The target was an HTH araC/xylS-type domain-containing protein from Bacteroidota.

Target sequence: MLTIYNQTERISSNFKKLIFQNNFLESPSFFAKKLNISTSHLNDCVNSNTGKSVTYWLQNAMIVEAQRLLYYTDNDVKEIAYNLGFEDHSYFSRLFKKISNETPLSFRRKFRE

Starting nanobody, numbered sequentially along the chain: QVQLVEYGGGSVQAGGYLRLSCVASGSIFSNYDMGWYRQAPGKERELVASIFPDGDPDYADSVKGRFTISRDNAKNTVYLQMNSLKPEDTAVYYCAAFVFERGFKTYWGQGTQVTVSS

In silico complex, binder last:
Amino acid sequence: MLTIYNQTERISSNFKKLIFQNNFLESPSFFAKKLNISTSHLNDCVNSNTGKSVTYWLQNAMIVEAQRLLYYTDNDVKEIAYNLGFEDHSYFSRLFKKISNETPLSFRRKFRE
Amino acid sequence: QVQLVEYGGGSVQAGGYLRLSCVASGSIFSNYDMGWYRQAPGKERELVASIFPDGDPDYADSVKGRFTISRDNAKNTVYLQMNSLKPEDTAVYYCAAFVFERGFKTYWGQGTQVTVSS
Repeated sequence: MLTIYNQTERISSNFKKLIFQNNFLESPSFFAKKLNISTSHLNDCVNSNTGKSVTYWLQNAMIVEAQRLLYYTDNDVKEIAYNLGFEDHSYFSRLFKKISNETPLSFRRKFRE
Repeated sequence: QVQLVEYGGGSVQAGGYLRLSCVASGSIFSNYDMGWYRQAPGKERELVASIFPDGDPDYADSVKGRFTISRDNAKNTVYLQMNSLKPEDTAVYYCAAFVFERGFKTYWGQGTQVTVSS
């Protein structure tokens, strides 16, 4: 019981550390390989510990970087989306809104009141 | 790696309805964000509807209240129910999957023609 809990918490913590090491553009399999486990097992651990998927945490980290770029630069939304690896800026805007609860342009305007 | 096949296109009179489906092959469909795009002659491809793995949908303003996107993760299938069709809805409709692979890679179906006559 404690061993299973400690392993799940350890895997989830190490996953988050890898994201903070500027790896948020890497695939879920990159993290699974680094942690010497299957992608399925990584997903199970992260879901069990955090209530959110591996993909959610990567999306969240990517959108937080988008927020930083909106705040600190004058790059347009299309440029930010492409620099973060989105092939489609419409999908980027939708994902941004789902995570941030507002559009990229609305977010930028809010911080420039 | 991800192959998408659309079904259900065709011709219909204005005010009619069609149901499109898109069957995905490949790895973990239940983790993909899915969408429907359309492209009319001489226009850019536009995102019409999308749906997250949890079933959370989003729609272009031009189709809200008329179109419904849904998914069946057990069948690796996404649907677009198109009601109250207008001639302006005439386009090739493309299924898309947004797969997280070093950023978001978009996989496209071959498209299915929808024609709405007045």

All structures and binding outcomes described here were computational predictions rather than measurements.

## Mutant 1

The first replacements in the binder were Phe98 to Thr and Phe100 to Ile, both in CDR3. Phe98 had rested against target Tyr91, and Phe100 against target Leu58 and Met62. Predicted binding was essentially unchanged, and the starting design remained the parent sequence. The smaller side chains still reached target Tyr91 and Leu58, suggesting that neither ring was essential.

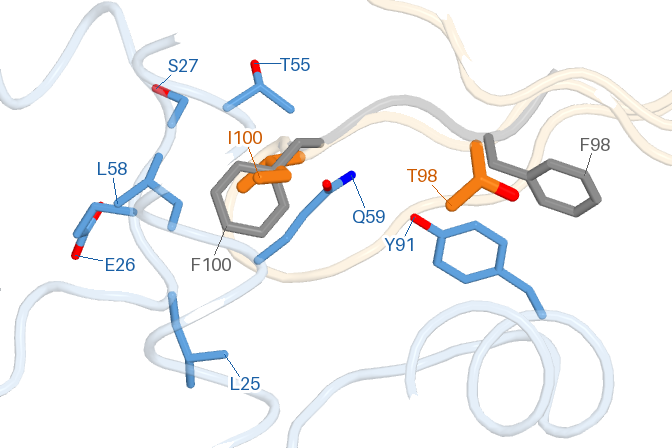
Phe98 to Thr and Phe100 to Ile near target Leu58 and Tyr91, with old side chains gray, new ones orange and target residues blue. Here and below, any dashes link polar atoms that lie close in one sampled model; only those that persist from model to model count as bonds in the text.

## Mutant 2

Asp56 to Gln and Pro57 to Asp in CDR2 accompanied Lys105 to Thr in CDR3. Asp56 had formed a salt bridge with target Lys98, Pro57 had no stable contact, and Lys105 had grazed target Glu87. This was a comparable predicted binder and was not retained. Gln56 lay against target Lys98, and binder Glu101 gained a backbone hydrogen bond with target Ser27, possibly offsetting the lost charge pair.

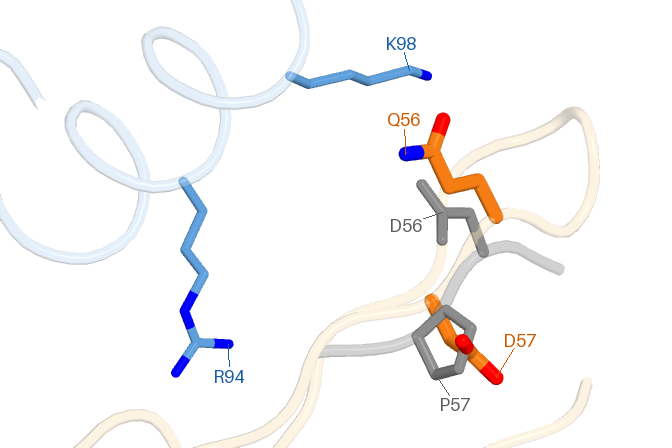
Asp56 to Gln and Pro57 to Asp near target Arg94 and Lys98.

## Mutant 3

Pro57 to Ile, at a position without stable contacts, was paired with Phe98 to Thr, opposite target Tyr91. The result was a poorer predicted binder. It could not be placed reliably on the target, so contacts offered no explanation.

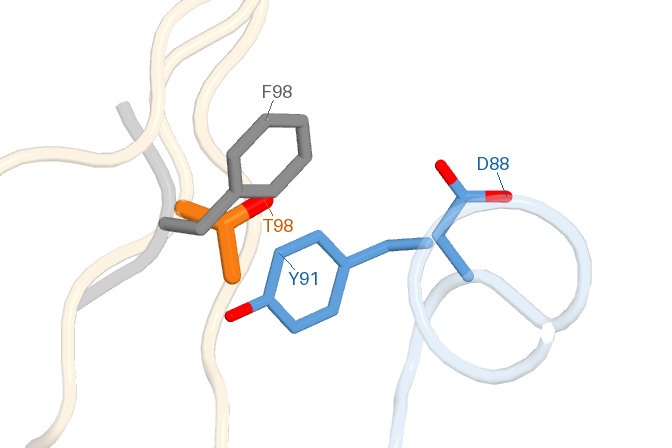
Phe98 to Thr near target Asp88 and Tyr91.

## Mutant 4

Asp33 to Arg in CDR1 joined Phe100 to Ile and Phe104 to Lys in CDR3. Asp33 had hydrogen-bonded to target Tyr91, while the phenylalanines had covered a largely hydrophobic target patch including Leu58, Met62, Phe86 and Tyr91. A far poorer predicted binder resulted, with no dependable binding orientation. Positive charges beside this patch may have been costly, although no replacement was tested alone.

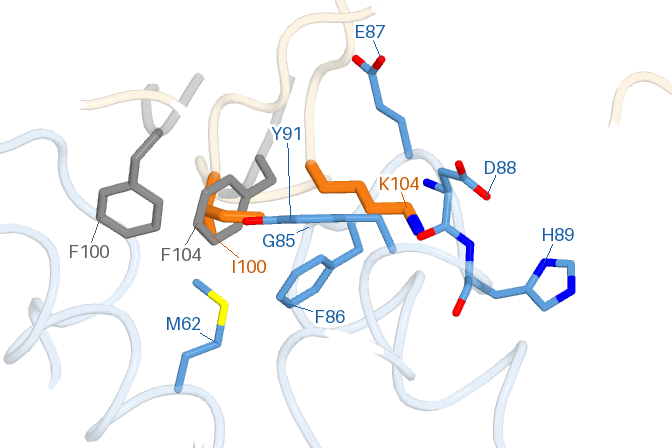
Phe100 to Ile and Phe104 to Lys, overlaid on the parent pose near target Met62, Phe86 and Tyr91.

## Mutant 5

Phe98 to His and Phe104 to Ile altered residues that both touched target Tyr91. Phe104 had also contacted target Gln59, Met62, Gly85, Phe86 and Leu95. This mutant was a far better predicted binder and became the parent sequence.

His98 stayed against target Tyr91. Ile104 met target Met62, Phe86 and Tyr91, and its backbone now hydrogen-bonded to target Glu87 as well as Gly85. New salt bridges linked binder Lys105 to target Glu87 and binder Asp56 to target Arg94. The smaller side chains may have let CDR3 settle against this target loop, but their contributions were not separated.

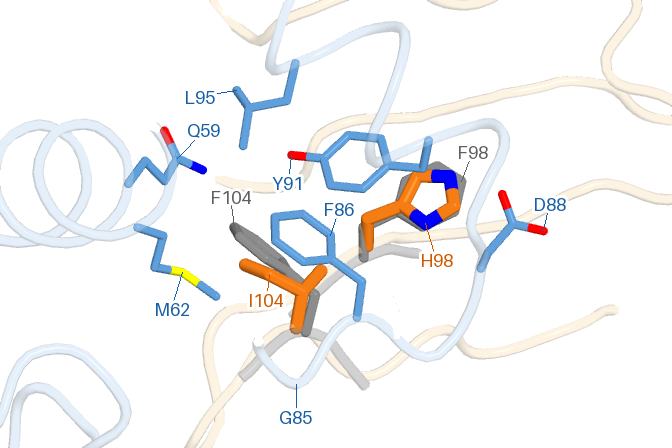
Phe98 to His and Phe104 to Ile near target Met62, Phe86 and Tyr91.

## Mutant 6

Asn31 to Ser changed a CDR1 residue lacking stable contacts, and Phe100 to Ile removed a ring lying against target Leu58, Gln59 and Met62. The mutant was neither a better nor a poorer predicted binder, and the parent sequence stood. Ile100 contacted target Pro28, Thr55, Leu58 and Met62. Binder Arg102 gained a backbone hydrogen bond with target Leu25, perhaps balancing the lost bridge between binder Asp56 and target Arg94.

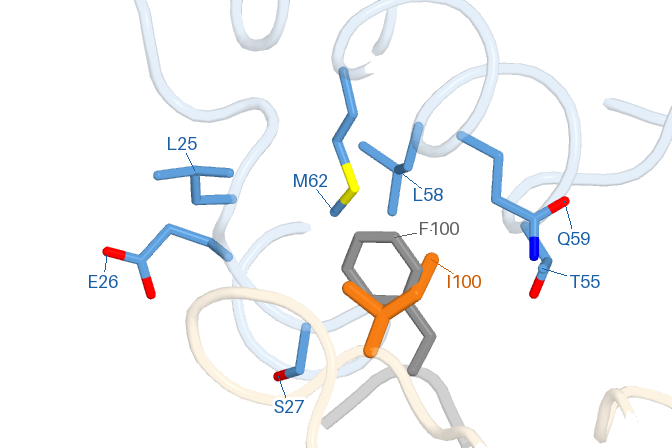
Phe100 to Ile near target Thr55, Leu58 and Met62.

## Mutant 7

Asp58 to Arg in CDR2 came with His98 to Tyr and Arg102 to Ile in CDR3. Asp58 and Arg102 had formed salt bridges with target Arg94 and Glu26, respectively, and His98 had touched target Tyr91. Together these made a far poorer predicted binder. Although Tyr98 hydrogen-bonded to target Arg94, both bridges disappeared, and Arg58 sat near target Lys98, where repulsion between like charges plausibly contributed.

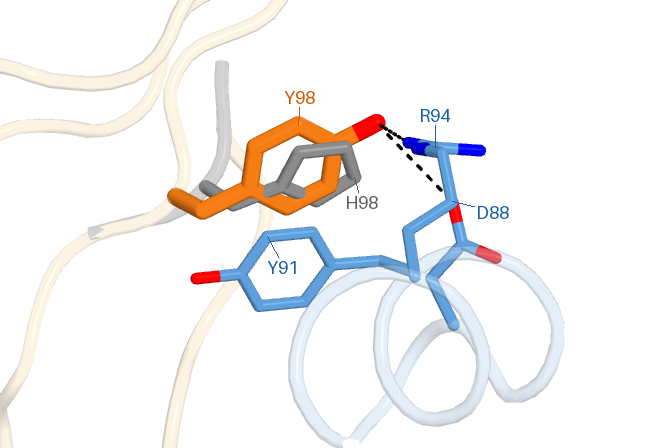
His98 to Tyr near target Asp88, Tyr91 and Arg94.

## Mutant 8

Phe52 to Met removed a CDR2 ring lying across target Arg94, Leu95 and Lys98, while Arg102 to Glu reversed the charge facing target Glu26. The pair gave a poorer predicted binder. Met52 now met target Tyr56, Gln59 and Lys98, Glu102 only brushed target Leu25, and binder framework residue Tyr37 left target Asp88. Loss of the ring, the charge reversal or both may have displaced the binder.

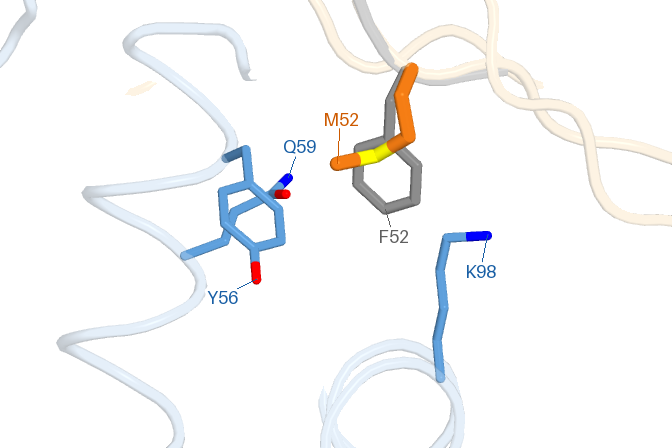
Phe52 to Met near target Tyr56, Gln59 and Lys98, with the parent overlaid on the new pose.

## Mutant 9

His98 to Met and Phe100 to Val changed the side chains facing target Tyr91 and the target helix around Leu58. Predicted binding stayed about level, and neither replacement was kept. Met98 still touched target Tyr91, and Val100 met target Thr55, Leu58 and Gln59, suggesting that aliphatic packing sufficed at both sites.

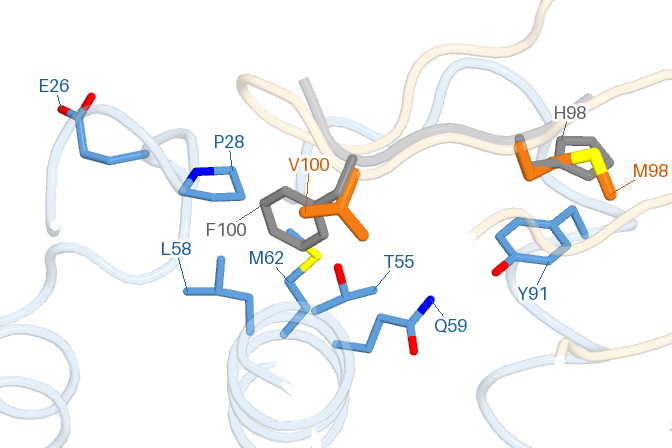
His98 to Met and Phe100 to Val near target Thr55, Leu58 and Tyr91.

## Mutant 10

This mutant combined Phe52 to Leu, Asp56 to Ser and Phe100 to Gly. Phe52 and Asp56 had both engaged target Arg94 and Lys98, and Phe100 had covered target Leu58, Gln59 and Met62. It proved a poorer predicted binder. Leu52 reached only target Lys98, binder positions 54 and 56 lost their salt bridges, and Gly100 made little contact. Thinner packing and weaker charge pairing were both plausible causes.

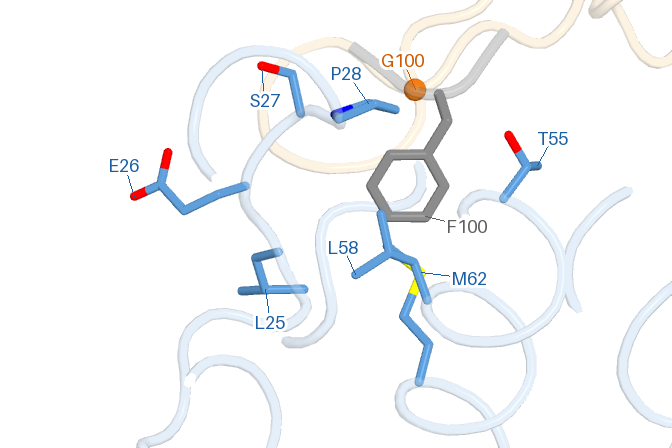
Phe100 to Gly near target Pro28, Leu58 and Met62.

## Mutant 11

Asp54 to Trp, Asp56 to Tyr and Arg102 to His each replaced a salt-bridging residue. Both aspartates had paired with target Lys98, Asp56 also with target Arg94, and Arg102 with target Glu26. The combination was a poorer predicted binder. Trp54 packed broadly, including against target Tyr56, Leu95 and Ile99, but binder Tyr37 and Leu47 left target Asp88 and Ser90. The added bulk apparently shifted the pose without compensating for the lost pairings.

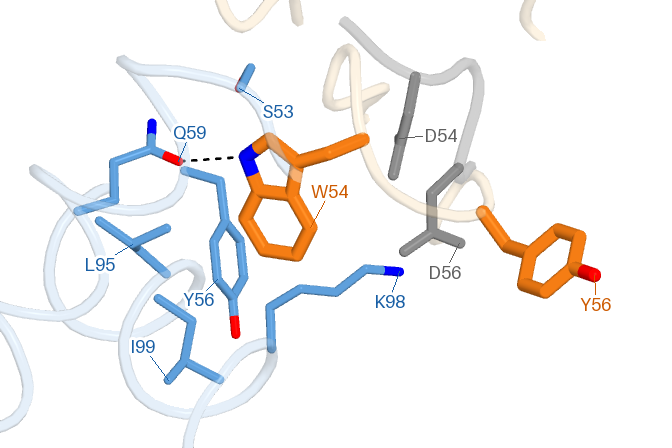
Asp54 to Trp and Asp56 to Tyr near target Tyr56, Leu95 and Lys98, with the parent overlaid on the new pose.

## Mutant 12

Asn31 to Ser and Pro53 to Ser, at positions without stable contacts, accompanied Phe100 to Ile, opposite target Leu58, Gln59 and Met62. A better predicted binder emerged and became the parent sequence.

As in mutant 6, Ile100 reached target Pro28, Thr55, Leu58 and Met62, and binder Arg102 bonded to the backbone of target Leu25. Only Pro53 to Ser distinguished the two mutants, implicating it in this background. Ser53 had no stable target contact to explain the gain, but removing proline may have relaxed CDR2.

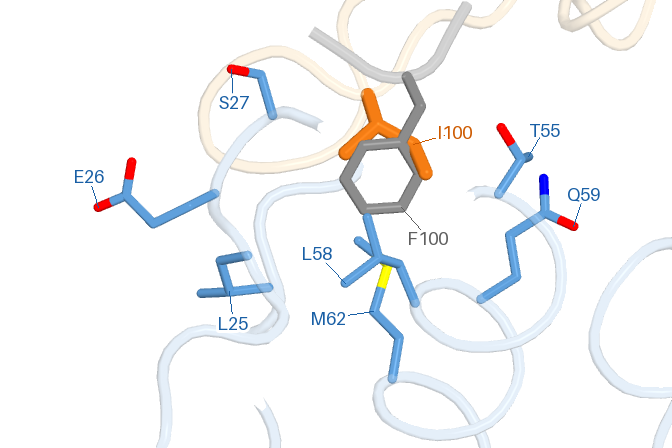
Phe100 to Ile near target Leu25, Thr55, Leu58 and Met62.

## Mutant 13

The replacements were Ser31 to Asp, Ile100 to Leu and Arg102 to Gly. Ser31 had grazed target Thr55, Ile100 had covered the patch around target Leu58, and Arg102 had engaged target Leu25 and Glu26. Little changed in predicted binding, so the parent sequence remained. Leu100 preserved the packing while Gly102 made only glancing contact, suggesting that the bridge to target Glu26 was dispensable.

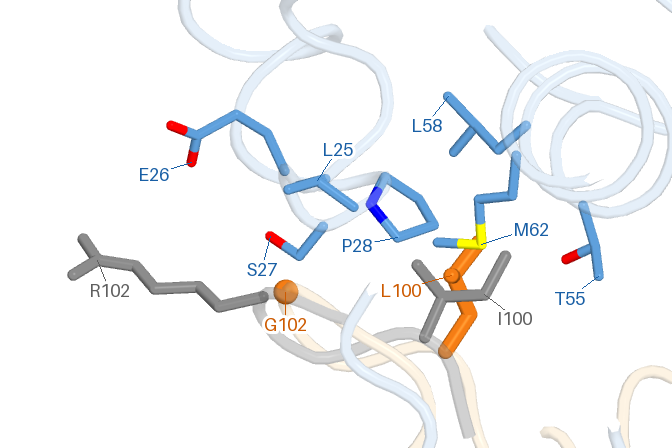
Ile100 to Leu and Arg102 to Gly near target Glu26, Pro28 and Leu58.

## Mutant 14

Ser31 to Lys and Ile100 to Trp enlarged residues that had, respectively, skimmed target Thr55 and sat among target Pro28, Thr55, Leu58 and Met62. This yielded a poorer predicted binder. Trp100 hydrogen-bonded to the backbone of target Glu26, but binder Arg102 lost its bond to target Leu25 and binder Ile104 left target Met62. The large indole may have crowded CDR3, though an effect of Lys31 was not excluded.

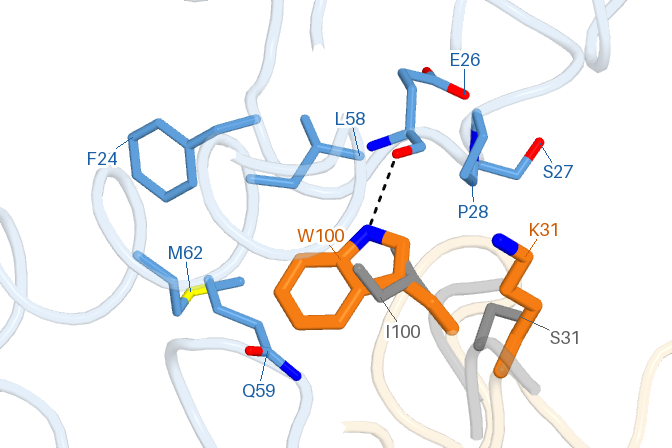
Ser31 to Lys and Ile100 to Trp near target Glu26, Leu58 and Met62.

## Mutant 15

His98 to Tyr and Ile104 to Arg changed residues flanking target Tyr91, with Ile104 also touching target Met62 and Phe86. The mutant was a far poorer predicted binder. Tyr98 stayed on target Tyr91, whereas Arg104 lost that contact and the backbone bond to target Glu87. A long, charged side chain probably suited this hydrophobic site badly, but Tyr98, shared with mutant 7, could also have contributed.

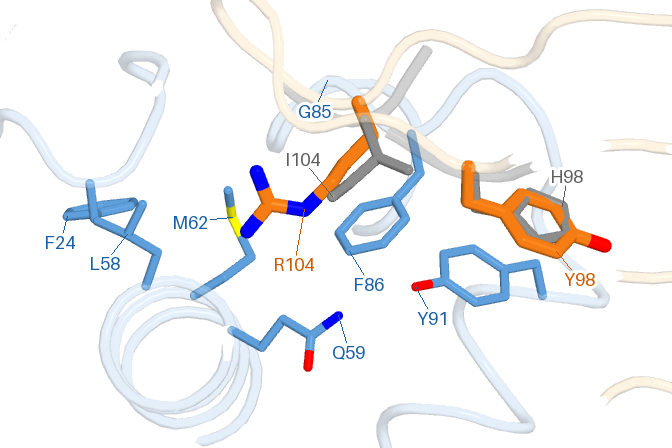
His98 to Tyr and Ile104 to Arg near target Met62, Phe86 and Tyr91.

## Mutant 16

Asp56 to Ile and Arg102 to Gly removed the charged partners of target Lys98 and Glu26, and Ile104 to Thr shortened the residue against target Met62, Phe86 and Tyr91. An equivalent predicted binder resulted and was not carried forward. Ile56 lay against target Lys98. Thr104 lost target Met62 but kept the aromatic contacts and backbone bonds to target Gly85 and Glu87, which perhaps mattered more.

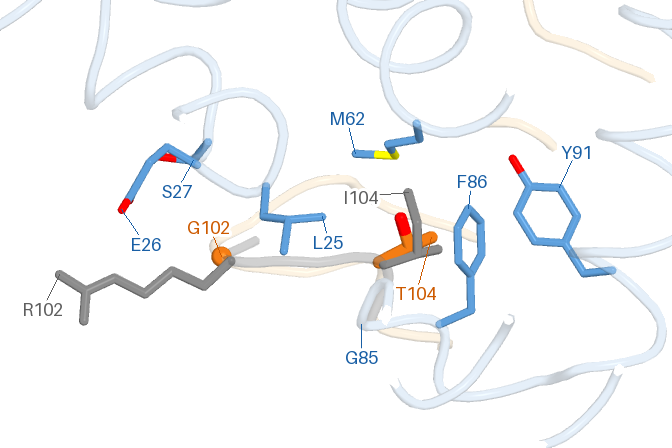
Arg102 to Gly and Ile104 to Thr near target Glu26, Gly85 and Phe86.

## Mutant 17

Pro57 to Thr, at a site lacking stable contacts, joined Ile100 to Leu and Ile104 to Met, whose original side chains both touched target Met62. Predicted binding resembled that of the parent sequence, which was kept. Leu100 lost target Met62, while Met104 reproduced the earlier packing and backbone bonds, consistent with tolerance for similar hydrophobic residues.

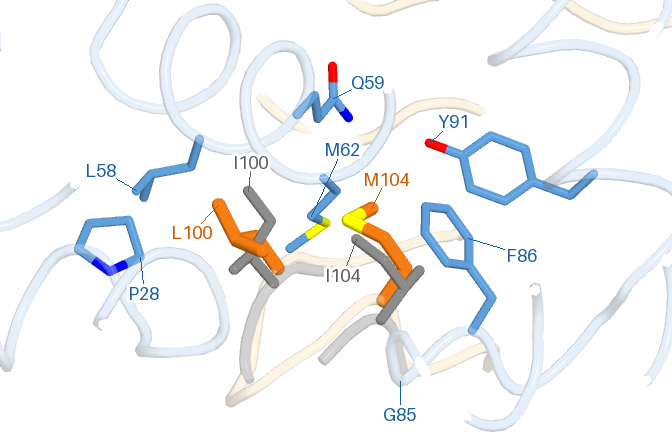
Ile100 to Leu and Ile104 to Met near target Leu58, Met62 and Phe86.

## Features favored by the predictions

Mutant 12 was the best design and a far better predicted binder than the start, with a confidently modelled interface. It carried Asn31 to Ser, Pro53 to Ser, Phe98 to His, Phe100 to Ile and Phe104 to Ile.

Final sequence: QVQLVEYGGGSVQAGGYLRLSCVASGSIFSSYDMGWYRQAPGKERELVASIFSDGDPDYADSVKGRFTISRDNAKNTVYLQMNSLKPEDTAVYYCAAHVIERGIKTYWGQGTQVTVSS

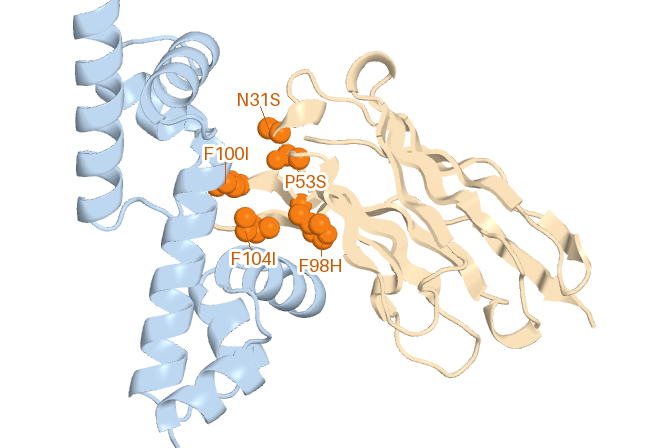
The final complex, with the target pale blue, the binder pale orange and side chains differing from the start as orange spheres.

The predictions favored moderately sized, uncharged CDR3 side chains on the target's hydrophobic surface: Ile or Leu at binder position 100, and Ile, Met or Thr at 104, with backbone hydrogen bonds to target Gly85 and Glu87. Target Tyr91 was suited by His or Met at binder position 98 and a hydrogen bond from binder Asp33.

Around target Arg94 and Lys98, the favored binder kept aromatic Phe52 and acidic Asp54 and Asp58, with Ser preferred over Pro at 53. Binder Tyr37 and Lys105 engaged target Asp88 and Glu87, whereas the charges at binder positions 56 and 102 were dispensable.

Poorer predicted binders carried positive charge at 33, 58 or 104, Tyr at 98, Gly or Trp at 100, Glu at 102, aliphatic residues at 52, or bulky aromatics at 54 and 56. The predictions argued for avoiding these, although each was tested only alongside other replacements.